How can an antibody grip a protein surface made largely of β-strands, where oily side chains lie among small hydroxyl groups and exposed backbone? It has to cover the nonpolar parts without leaving polar groups buried and unpaired. The target here is a PEP-CTERM protein-sorting domain-containing protein from Oxalicibacterium flavum, and the binder is an antibody Fv.

Target sequence: MILAGVLAVSCVGAYAANYDVDLGSPSPNGTYSGVFGGTQSVAGAFEDTFTFTPAVSGWALGSLITTSLNAYDDIEFTSATLNGVPFSFGNQGGGQYGFTTVSFLEGPLVIKVFGIAGPALAVGSAMAAAYSGTLSISAVPEPETYAMMLAGLGVFGFMARRRRKNEEREKEGAEPAMA

Starting design: VH: DVQLQESGPSLVKPSQTLSLTCSVTGDSISRGPWSWIRKFPGNRLEYMGYVFLDDFTNYNPSLKSRISITRDTSKNQYYLDLNSVTTEDTATYYCANQYEGYWGQGTLVTVSA VL: DIVLTQSPATLSVTPGNSVSLSCRASQSVSKYLHWYQQKSHESPRLLIKYATKRASGIPSRFSGSGSGTDFTLSINSVETEDFGMYFCQQDFGQPWTFGGGTKLEIK

This is the structural model for those sequences.
């Protein structure tokens, strides 16, 4: 019964995961680009949090995309934010994509993703689905960012091991023709 | 420090394409967002759109089918193309990097037969 | 579209007095509200970013406050160089929009 299943979902609650994502070194013009993603192995609501290092301030753009493997191993985004700036979502080819506006943001940069894993499955069912995204930053050095940049560099080597999980696994299959 | 300068025609006929160039010195257009904004007679400002990293663009939906913003990082220039203009497109056009508050001087474009 | 409504449309003030300019958004824009000044024959100049943060080189007599839907630009002890148009602008929701402006003029 859907109502009983919904109560069980509520009791299980949102599956929450926290990730640390290493942006690496900036390009020569002071820009950073990072790839991130999440995986879900259990059907139901989820909340993933991605924290990016180093903590840089600048003009930032977030993107998200799902890839649907089949009707059951699927992810539906319900909302997402980049430091509180909302993603706007659209649909393309049976999947979702989304972008933030470009906004000046103070680090650390944090993306929160809310969604439903396996929306065609009973909550709690085993499944396997993933989504990916990008974060692009044009950093602007300011006095208050020196300390955060230095602190981020100090953590840089430690976070490099986690970058292997989150680094560019695959490019997004479709860049939207939106403009 | 950063300077922006609009260039292009001051008079365009209806149904033609309005094409403007913004030349930037003192900063690289490969950094941050670069915008086009216009001011109509009567002091109304309209945000037309911007270009960002990896040539990402965002346009005002009221202009979506008519507007194109592009850039050439080797020339440190970015461009506005507005197709199928009417007299309602008469305005002063500005290029701007809003994050530091630098705007060009603006160029008046009149659309008239 | 998020509509920004500025009031009053015109504000007359004697130099030395303080004024407040209002900008109201039709829906929440969080802190993503910016203030510009445009004097006659000049390009717009960014005064306040993100509701409260003065842009580089802006005198301390300018200050901003508010969040969500109600925002205020305050000018303490108006100087003769401050007369001109003032616009608010939001970059929270697409499309980015400007308010209709407030003209600050000498009384």
């Amino acid at each position: 019964m859907i109502l009983a299943g919904v109560l069980a979902v509520s009791c299980v609650g949102a599956y929450a995961a926290n990730y640390d994502v290493d942006l690496g070194s900036p390009s020569p013009n002071g820009t950073y680009s990072g790839v991130f993603g999440g995986t879900q192995s259990v059907a139901g609501a989820f909340e993933d949090t991605f924290t990016f290092t180093p903590a840089v301030s600048g003009w930032a753009l977030g993107s998200l995309i799902t890839t649907s493997l089949n009707a059951y191993d699927d992810i539906e985004f319900t909302s997402a934010t980049l430091n509180g700036v909302p993603f706007s979502f659209g649909n393309q080819g049976g999947g979702q994509y989304g972008f933030t506006t470009v906004s000046f943001l103070e680090g650390p940069l944090v993306i929160k993703v809310f969604g439903i894993a396996g929306p065609a499955l009973a909550v709690g069912s085993a499944m396997a689905a993933a989504y990916s995204g990008t974060l692009s930053i044009s950093a602007v050095p300011e006095p208050e960012t020196y300390a955060m940049m230095l602190a981020g560099l100090g953590v840089f080597g430690f976070m490099a091991r986690r970058r292997r999980k989150n680094e560019e696994r695959e490019k997004e299959g479709a860049e939207p023709a939106m403009a | 420090d950063v300077q922006l300068q609009e260039s292009g025609p001051s008079l365009v006929k209806p149904s033609q394409t309005l094409s403007l160039t913004c030349s930037v010195t003192g900063d690289s257009i490969s950094r941050g967002p670069w915008s086009w904004i216009r001011k109509f007679p009567g002091n109304r400002l309209e945000y037309m759109g911007y270009v960002f990293l990896d040539d990402f663009t965002n346009y005002n939906p009221s202009l979506k089918s008519r507007i194109s913003i592009t850039r050439d990082t080797s020339k440190n220039q970015y461009y506005l193309d507005l197709n199928s203009v009417t007299t309602e497109d008469t305005a002063t056009y500005y290029c701007a990097n809003q994050y530091e508050g630098y705007w060009g001087q603006g160029t008046l474009v009149t659309v008239s037969a | 579209d998020i509509v920004l409504t500025q009031s009053p449309a015109t504000l007359s003030v004697t130099p030395g007095n303080s004024v407040s300019l209002s900008c109201r958004a039709s829906q929440s824009v969080s802190k993503y509200l910016h203030w510009y000044q445009q004097k006659s024959h000049e390009s717009p100049r960014l005064l306040i970013k993100y509701a409260t943060k003065r842009a580089s080189g802006i005198p301390s007599r300018f200050s901003g406050s508010g969040s969500g839907t109600d925002f205020t630009l305050s000018i303490n002890s108006v100087e003769t160089e401050d007369f001109g148009m003032y616009f608010c602008q939001q970059d929270f929701g697409q499309p980015w929009t400007f308010g209709g402006g407030t003209k600050l003029e000498i009384k």

Every structure and every effect on binding described here is a computed prediction, not a measurement. Residues are numbered sequentially along each chain, not by an antibody scheme. Each trial mutates the best design so far, called the reference, and is compared with it.

## Trial 1

Problem: What follows from heavy-chain P to V at position 33 and N to L at position 58?

Solution: Predicted affinity is about the same, so the starting design remains the reference. In CDR-H1, proline rests against target W59 and V102, while valine keeps only W59. Heavy-chain Y99 gains contact with target F104, perhaps compensating. Position 58 has no lasting contact in either form.

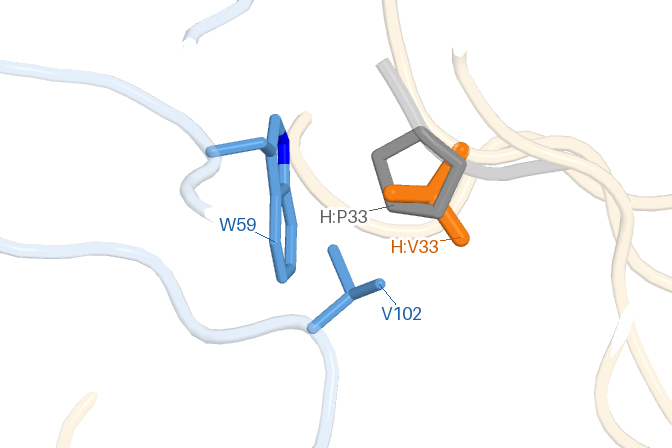
Heavy-chain P to V at position 33, with the old side chain gray, the new one orange, and target W59 and V102 blue. In every panel, a dashed line is a polar contact in that particular model; a bond that most other predictions lack is treated as absent in the text.

## Trial 2

Problem: What if heavy-chain P to V at position 33 comes with light-chain W to Y at position 96?

Solution: Predicted affinity is far lower, and the pair is dropped. In the reference, heavy-chain P33 lies on target W59 and V102, and light-chain W96 in CDR-L3 grazes target T101 and V102. The variant cannot be placed reliably, so contacts do not explain the loss.

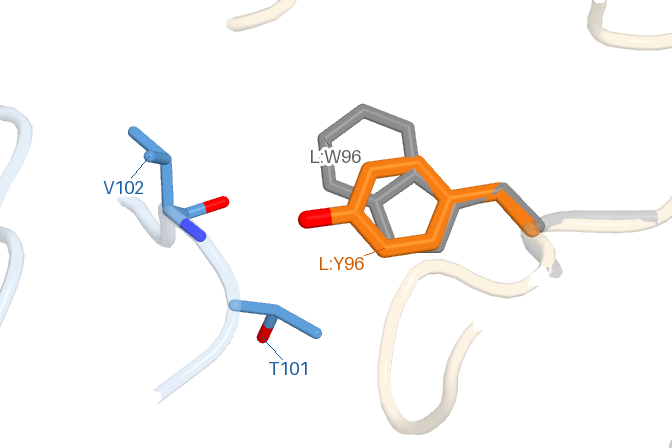
Light-chain W to Y at position 96, overlaid on the reference pose beside target T101 and V102.

## Trial 3

Problem: How does the design respond to heavy-chain F to N at position 52 and D to L at position 54, plus light-chain Y to N at position 32?

Solution: Its predicted affinity is much lower, and the reference stands. Heavy-chain F52 in CDR-H2 covers target W59, A60, L61, V102 and S138, a mostly nonpolar patch that small, polar asparagine probably suits poorly. However, heavy-chain D54 near target S136 and light-chain Y32 on target V85 change too, and no dependable pose emerges.

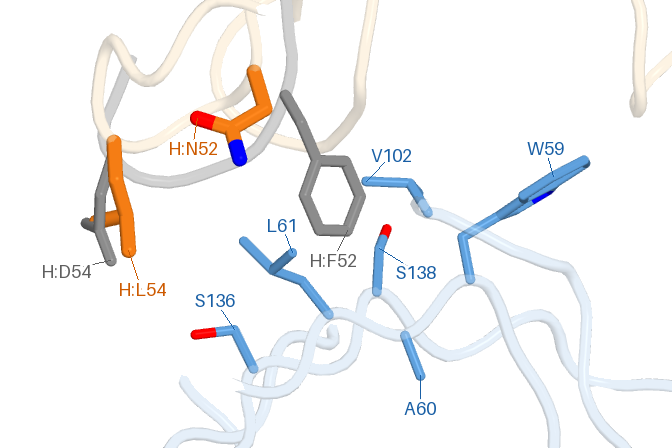
Heavy-chain F to N at position 52 and D to L at position 54, overlaid on the reference pose near target W59, L61, V102 and S136.

## Trial 4

Problem: What comes of heavy-chain R to I at position 31 and T to I at position 57?

Solution: The pair gives lower predicted affinity and is not kept. Heavy-chain R31 in CDR-H1 brushes target N29, S138, A139 and V140, whereas isoleucine settles against N29 alone as the binder shifts. A nonpolar side chain may suit that polar neighbour poorly, though position 57, with no stable contact before or after, could act indirectly.

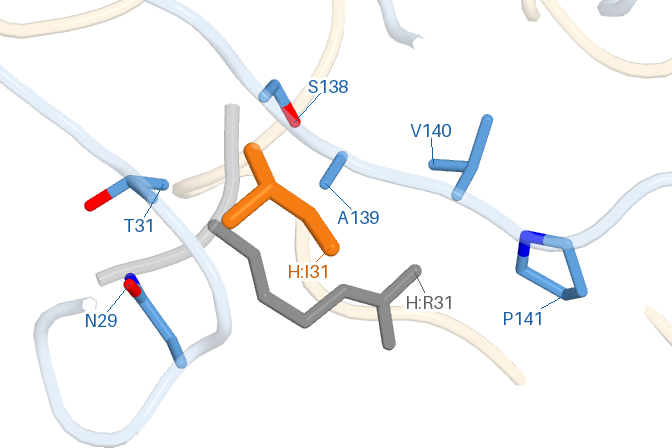
Heavy-chain R to I at position 31, with target N29, S138, A139 and V140.

## Trial 5

Problem: What do heavy-chain S to P at position 30 and Y to K at position 99 do?

Solution: They leave predicted affinity essentially unchanged, and the reference stays. Proline loses serine's hydrogen bond to target N29, and the shifted binder loses the bond from heavy-chain G32 to target S138. In CDR-H3, lysine still lies against target W59 and bonds to the V102 backbone, while heavy-chain E100 engages target W59. Gains and losses seem to cancel.

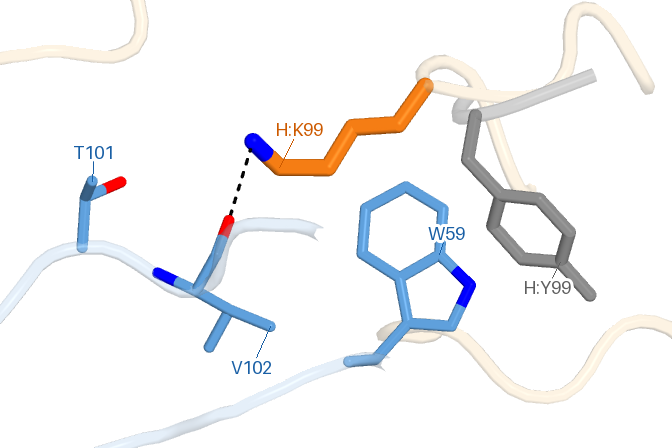
Heavy-chain Y to K at position 99 near target W59 and V102, with the old binder overlaid on the new pose.

## Trial 6

Problem: How do heavy-chain R to S at position 31 and E to P at position 100 fare?

Solution: Predicted affinity holds about level, and neither is carried forward. Serine only skims target S138, proline loses glutamate's faint contact with target V140, and the binder shifts, breaking the bond from heavy-chain S30 to target N29. These contacts appear to contribute little here.

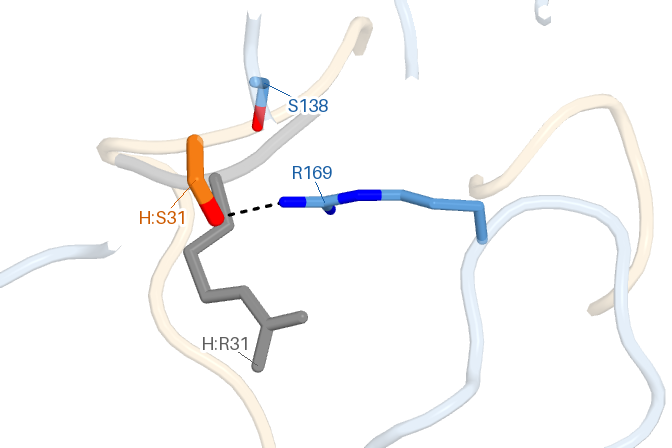
Heavy-chain R to S at position 31 with target S138 and R169, the old binder overlaid on the new pose.

## Trial 7

Problem: What if heavy-chain R to S at position 31 is paired with F to H at position 52?

Solution: Predicted affinity is far lower, so the reference is retained. The variant has no trustworthy pose. Since S31 is tolerated in trial 6, suspicion falls on histidine, whose smaller, more polar ring may cover target W59, L61 and V102 poorly.

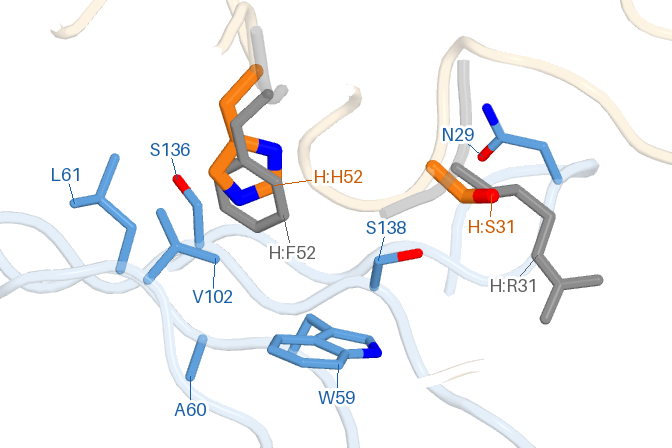
Heavy-chain F to H at position 52 and R to S at position 31, overlaid on the reference pose near target N29, W59, L61 and V102.

## Trial 8

Problem: What is the effect of heavy-chain L to Q at position 53 and Y to Q at position 99?

Solution: Predicted affinity is higher, and this becomes the reference. Heavy-chain L53 in CDR-H2 simply leans on target T31, S136, I137 and S138. Glutamine keeps most of that contact and adds hydrogen bonds to the target Y32 and S138 backbones and the S138 side chain. Heavy-chain Q99 still touches target W59, while heavy-chain D54 and E100 gain bonds to target S33 and W59, respectively. Pairing these polar groups plausibly helps, though neither mutation is tested alone.

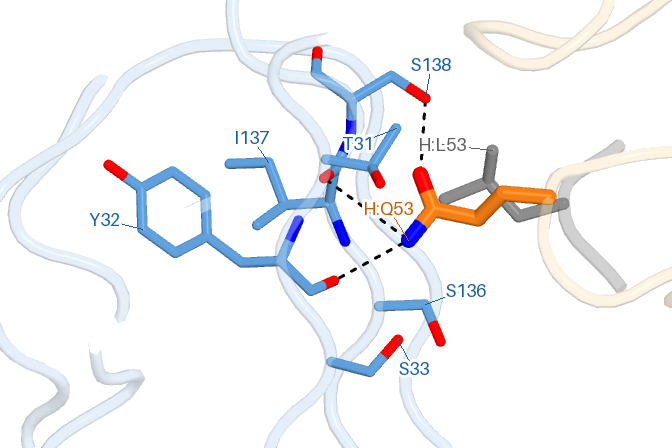
Heavy-chain L to Q at position 53, with target T31, Y32, S136, I137 and S138.

## Trial 9

Problem: What happens with heavy-chain G to H at position 32 and Q to V at position 53, plus light-chain Y to M at position 50?

Solution: Predicted affinity is lower, and all three are discarded. Valine cannot make glutamine's side-chain hydrogen bonds and hardly reaches target T31 and S136. Histidine trades glycine's backbone bond to target S138 for bonding and packing with W59, and methionine loses tyrosine's slight contact with target W59 and F104. The shifted binder also loses bonds to target N29 and S33, so a thinner polar network is a likely cause.

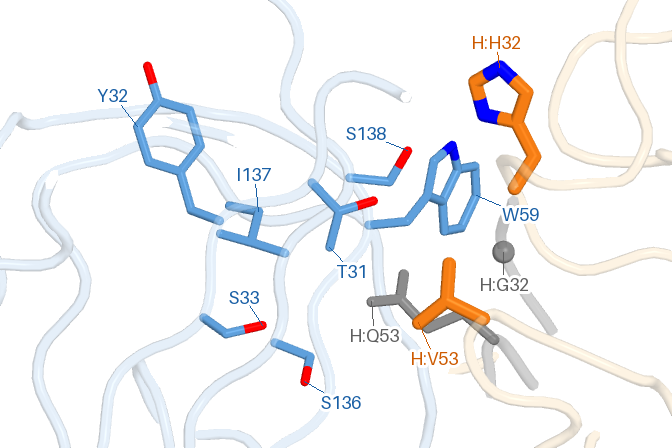
Heavy-chain Q to V at position 53 and G to H at position 32, with target T31, W59, S136 and S138.

## Trial 10

Problem: What about heavy-chain F to T at position 52 and D to Y at position 54, with light-chain F to R at position 92?

Solution: Much lower predicted affinity leaves the reference in place. The original residues supply, respectively, cover for the target patch around L61, a hydrogen bond to target S33, and packing against target P86. Losing either phenylalanine could be costly, but the variant's placement is too uncertain to say more.

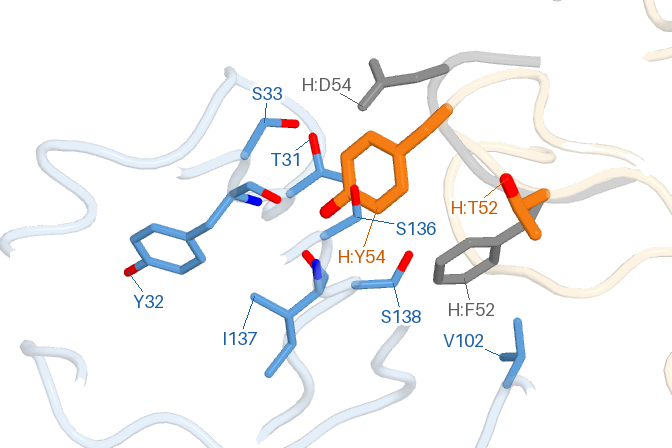
Heavy-chain D to Y at position 54 and F to T at position 52, overlaid on the reference pose near target S33, V102 and S136.

## Trial 11

Problem: What results from heavy-chain Q to H at position 98, with light-chain Q to L at position 94 and P to H at position 95?

Solution: The trio has higher predicted affinity and is carried forward. In CDR-L3, Q94 only grazes target T101, whereas leucine rests on target S88 and bonds to T101 through its own backbone. As the pose adjusts, heavy-chain Y50 gains a bond to the target V102 backbone. The other two mutated positions make no persistent contact, but may help by reshaping their loops.

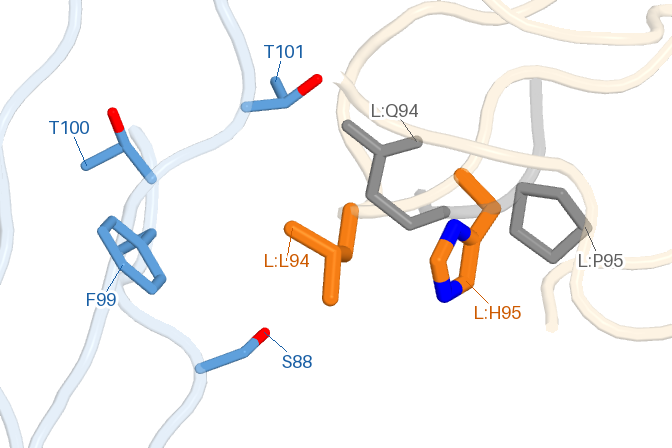
Light-chain Q to L at position 94 and P to H at position 95, with target S88, F99 and T101.

## Trial 12

Problem: How do heavy-chain R to V at position 31 and F to M at position 52 combine with light-chain L to Q at position 94?

Solution: Predicted affinity is far lower, and none is kept. No reliable pose is found. In the reference, heavy-chain R31 now bonds to the target N29 and A139 backbones, and light-chain L94 meets target S88 and T101. Both are replaced, and flexible methionine may be a poor substitute for a flat ring over target W59, L61 and V102.

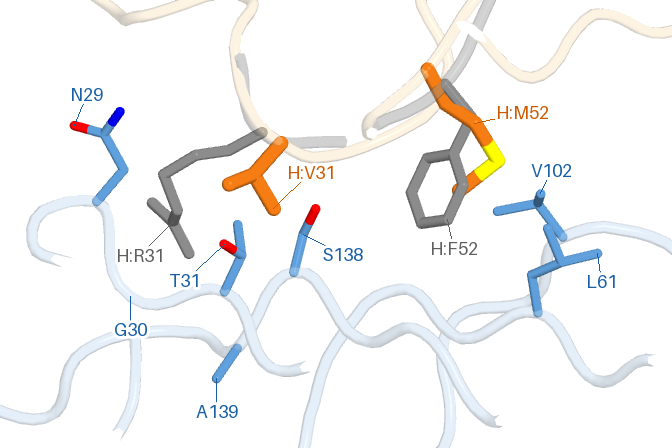
Heavy-chain R to V at position 31 and F to M at position 52, overlaid on the reference pose near target N29, L61, V102 and A139.

## Trial 13

Problem: What follows from heavy-chain Y to W at position 50 and light-chain F to K at position 92?

Solution: The variant is rejected, with much lower predicted affinity. The binder docks differently. Tryptophan in CDR-H2 still touches target V102 but loses tyrosine's bond to its backbone. Lysine in CDR-L3 only brushes target P86, S88 and T101, where phenylalanine sits firmly against P86. Either loss could unseat the binder.

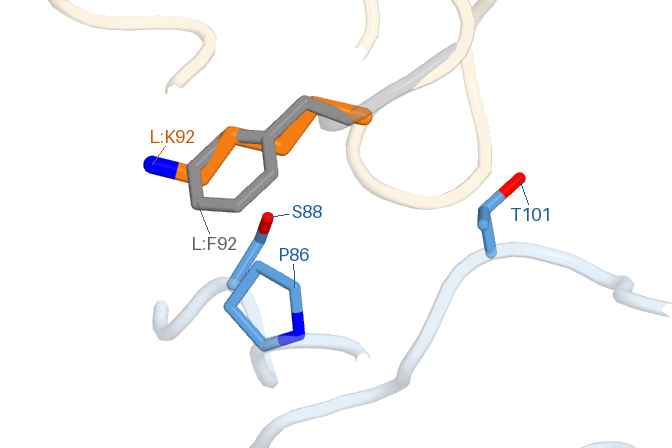
Light-chain F to K at position 92 near target P86, S88 and T101, with the old binder overlaid on the new pose.

## Trial 14

Problem: What do heavy-chain D to E at position 54 and light-chain W to Y at position 96 do?

Solution: Predicted affinity is higher, and both enter the reference. Tryptophan at this stage bonds to target T101 and lies against V102; tyrosine lies against T101 and bonds to the V102 backbone. The binder shifts, and light-chain D91 gains a backbone bond to target S103. Glutamate loses aspartate's bond to target S33, which suggests, without isolating it, that the gain comes from the light chain.

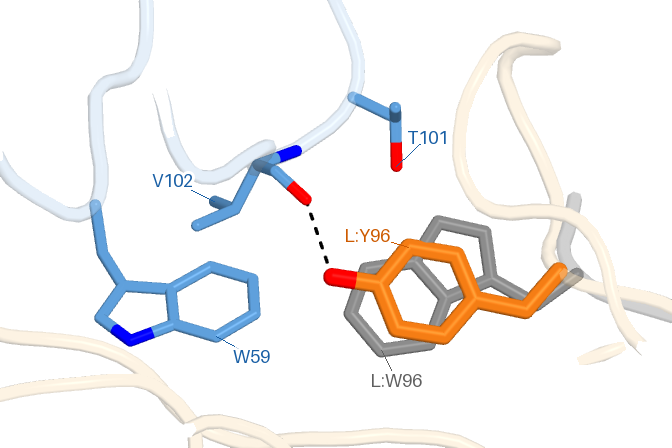
Light-chain W to Y at position 96, with target W59, T101 and V102.

## Trial 15

Problem: What does heavy-chain P to V at position 33 do alone in this reference?

Solution: It gives higher predicted affinity and is kept. Valine retains proline's contact with target V102 and releases W59. Light-chain Y32 exchanges packing against target V85 and L105 for a bond to the F104 backbone, so the benefit may be indirect. The design now holds both mutations that fare so poorly in trial 2, showing that their effect depends on the surrounding sequence.

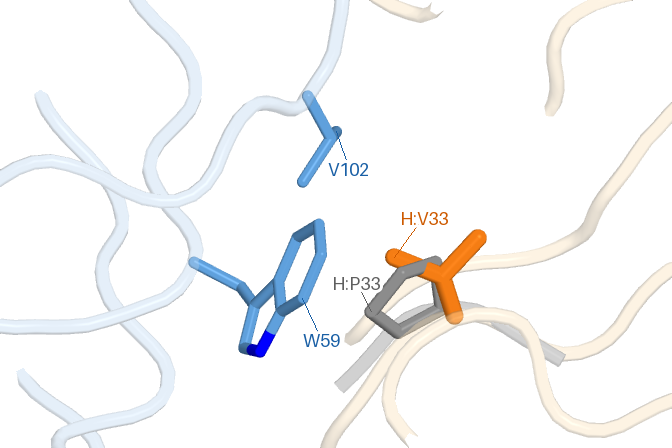
Heavy-chain P to V at position 33, with target W59 and V102.

## What this target wants

The best design comes from trial 15, with a confidently modelled interface and far higher predicted affinity than the start. It carries heavy-chain V33, Q53, E54, H98 and Q99, and light-chain L94, H95 and Y96.

Final design: VH: DVQLQESGPSLVKPSQTLSLTCSVTGDSISRGVWSWIRKFPGNRLEYMGYVFQEDFTNYNPSLKSRISITRDTSKNQYYLDLNSVTTEDTATYYCANHQEGYWGQGTLVTVSA VL: DIVLTQSPATLSVTPGNSVSLSCRASQSVSKYLHWYQQKSHESPRLLIKYATKRASGIPSRFSGSGSGTDFTLSINSVETEDFGMYFCQQDFGLHYTFGGGTKLEIK

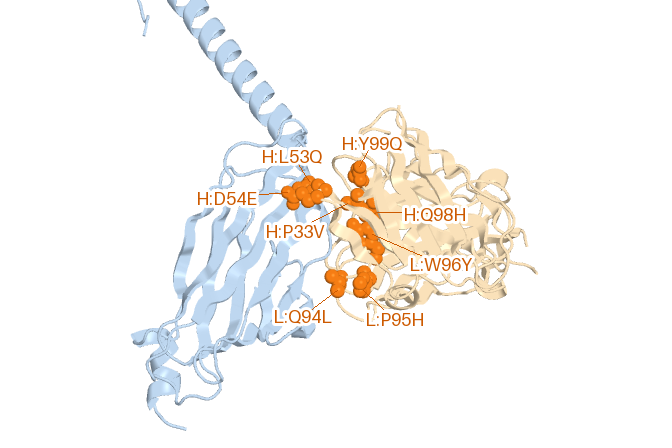
The final complex, with the target pale blue, the binder pale orange, and side chains that differ from the start as orange spheres.

The predictions favor nonpolar cover surrounded by hydrogen bonds, many to the target's backbone. For cover, they favor phenylalanine at heavy-chain 52 over target W59, L61 and V102, phenylalanine at light-chain 92 on target P86, and leucine at light-chain 94 beside target S88 and F99. For bonding, they favor tyrosines at heavy-chain 50 and light-chain 96 facing the target V102 backbone, and heavy-chain R31, G32 and Q53 along target N29, Y32 and I137 to A139. Valine at heavy-chain 33 helps in this setting.

They disfavor replacing heavy-chain F52, putting branched nonpolar residues at heavy-chain 31 or 53, and placing a positive charge at light-chain 92, although each warning rests on combined mutations.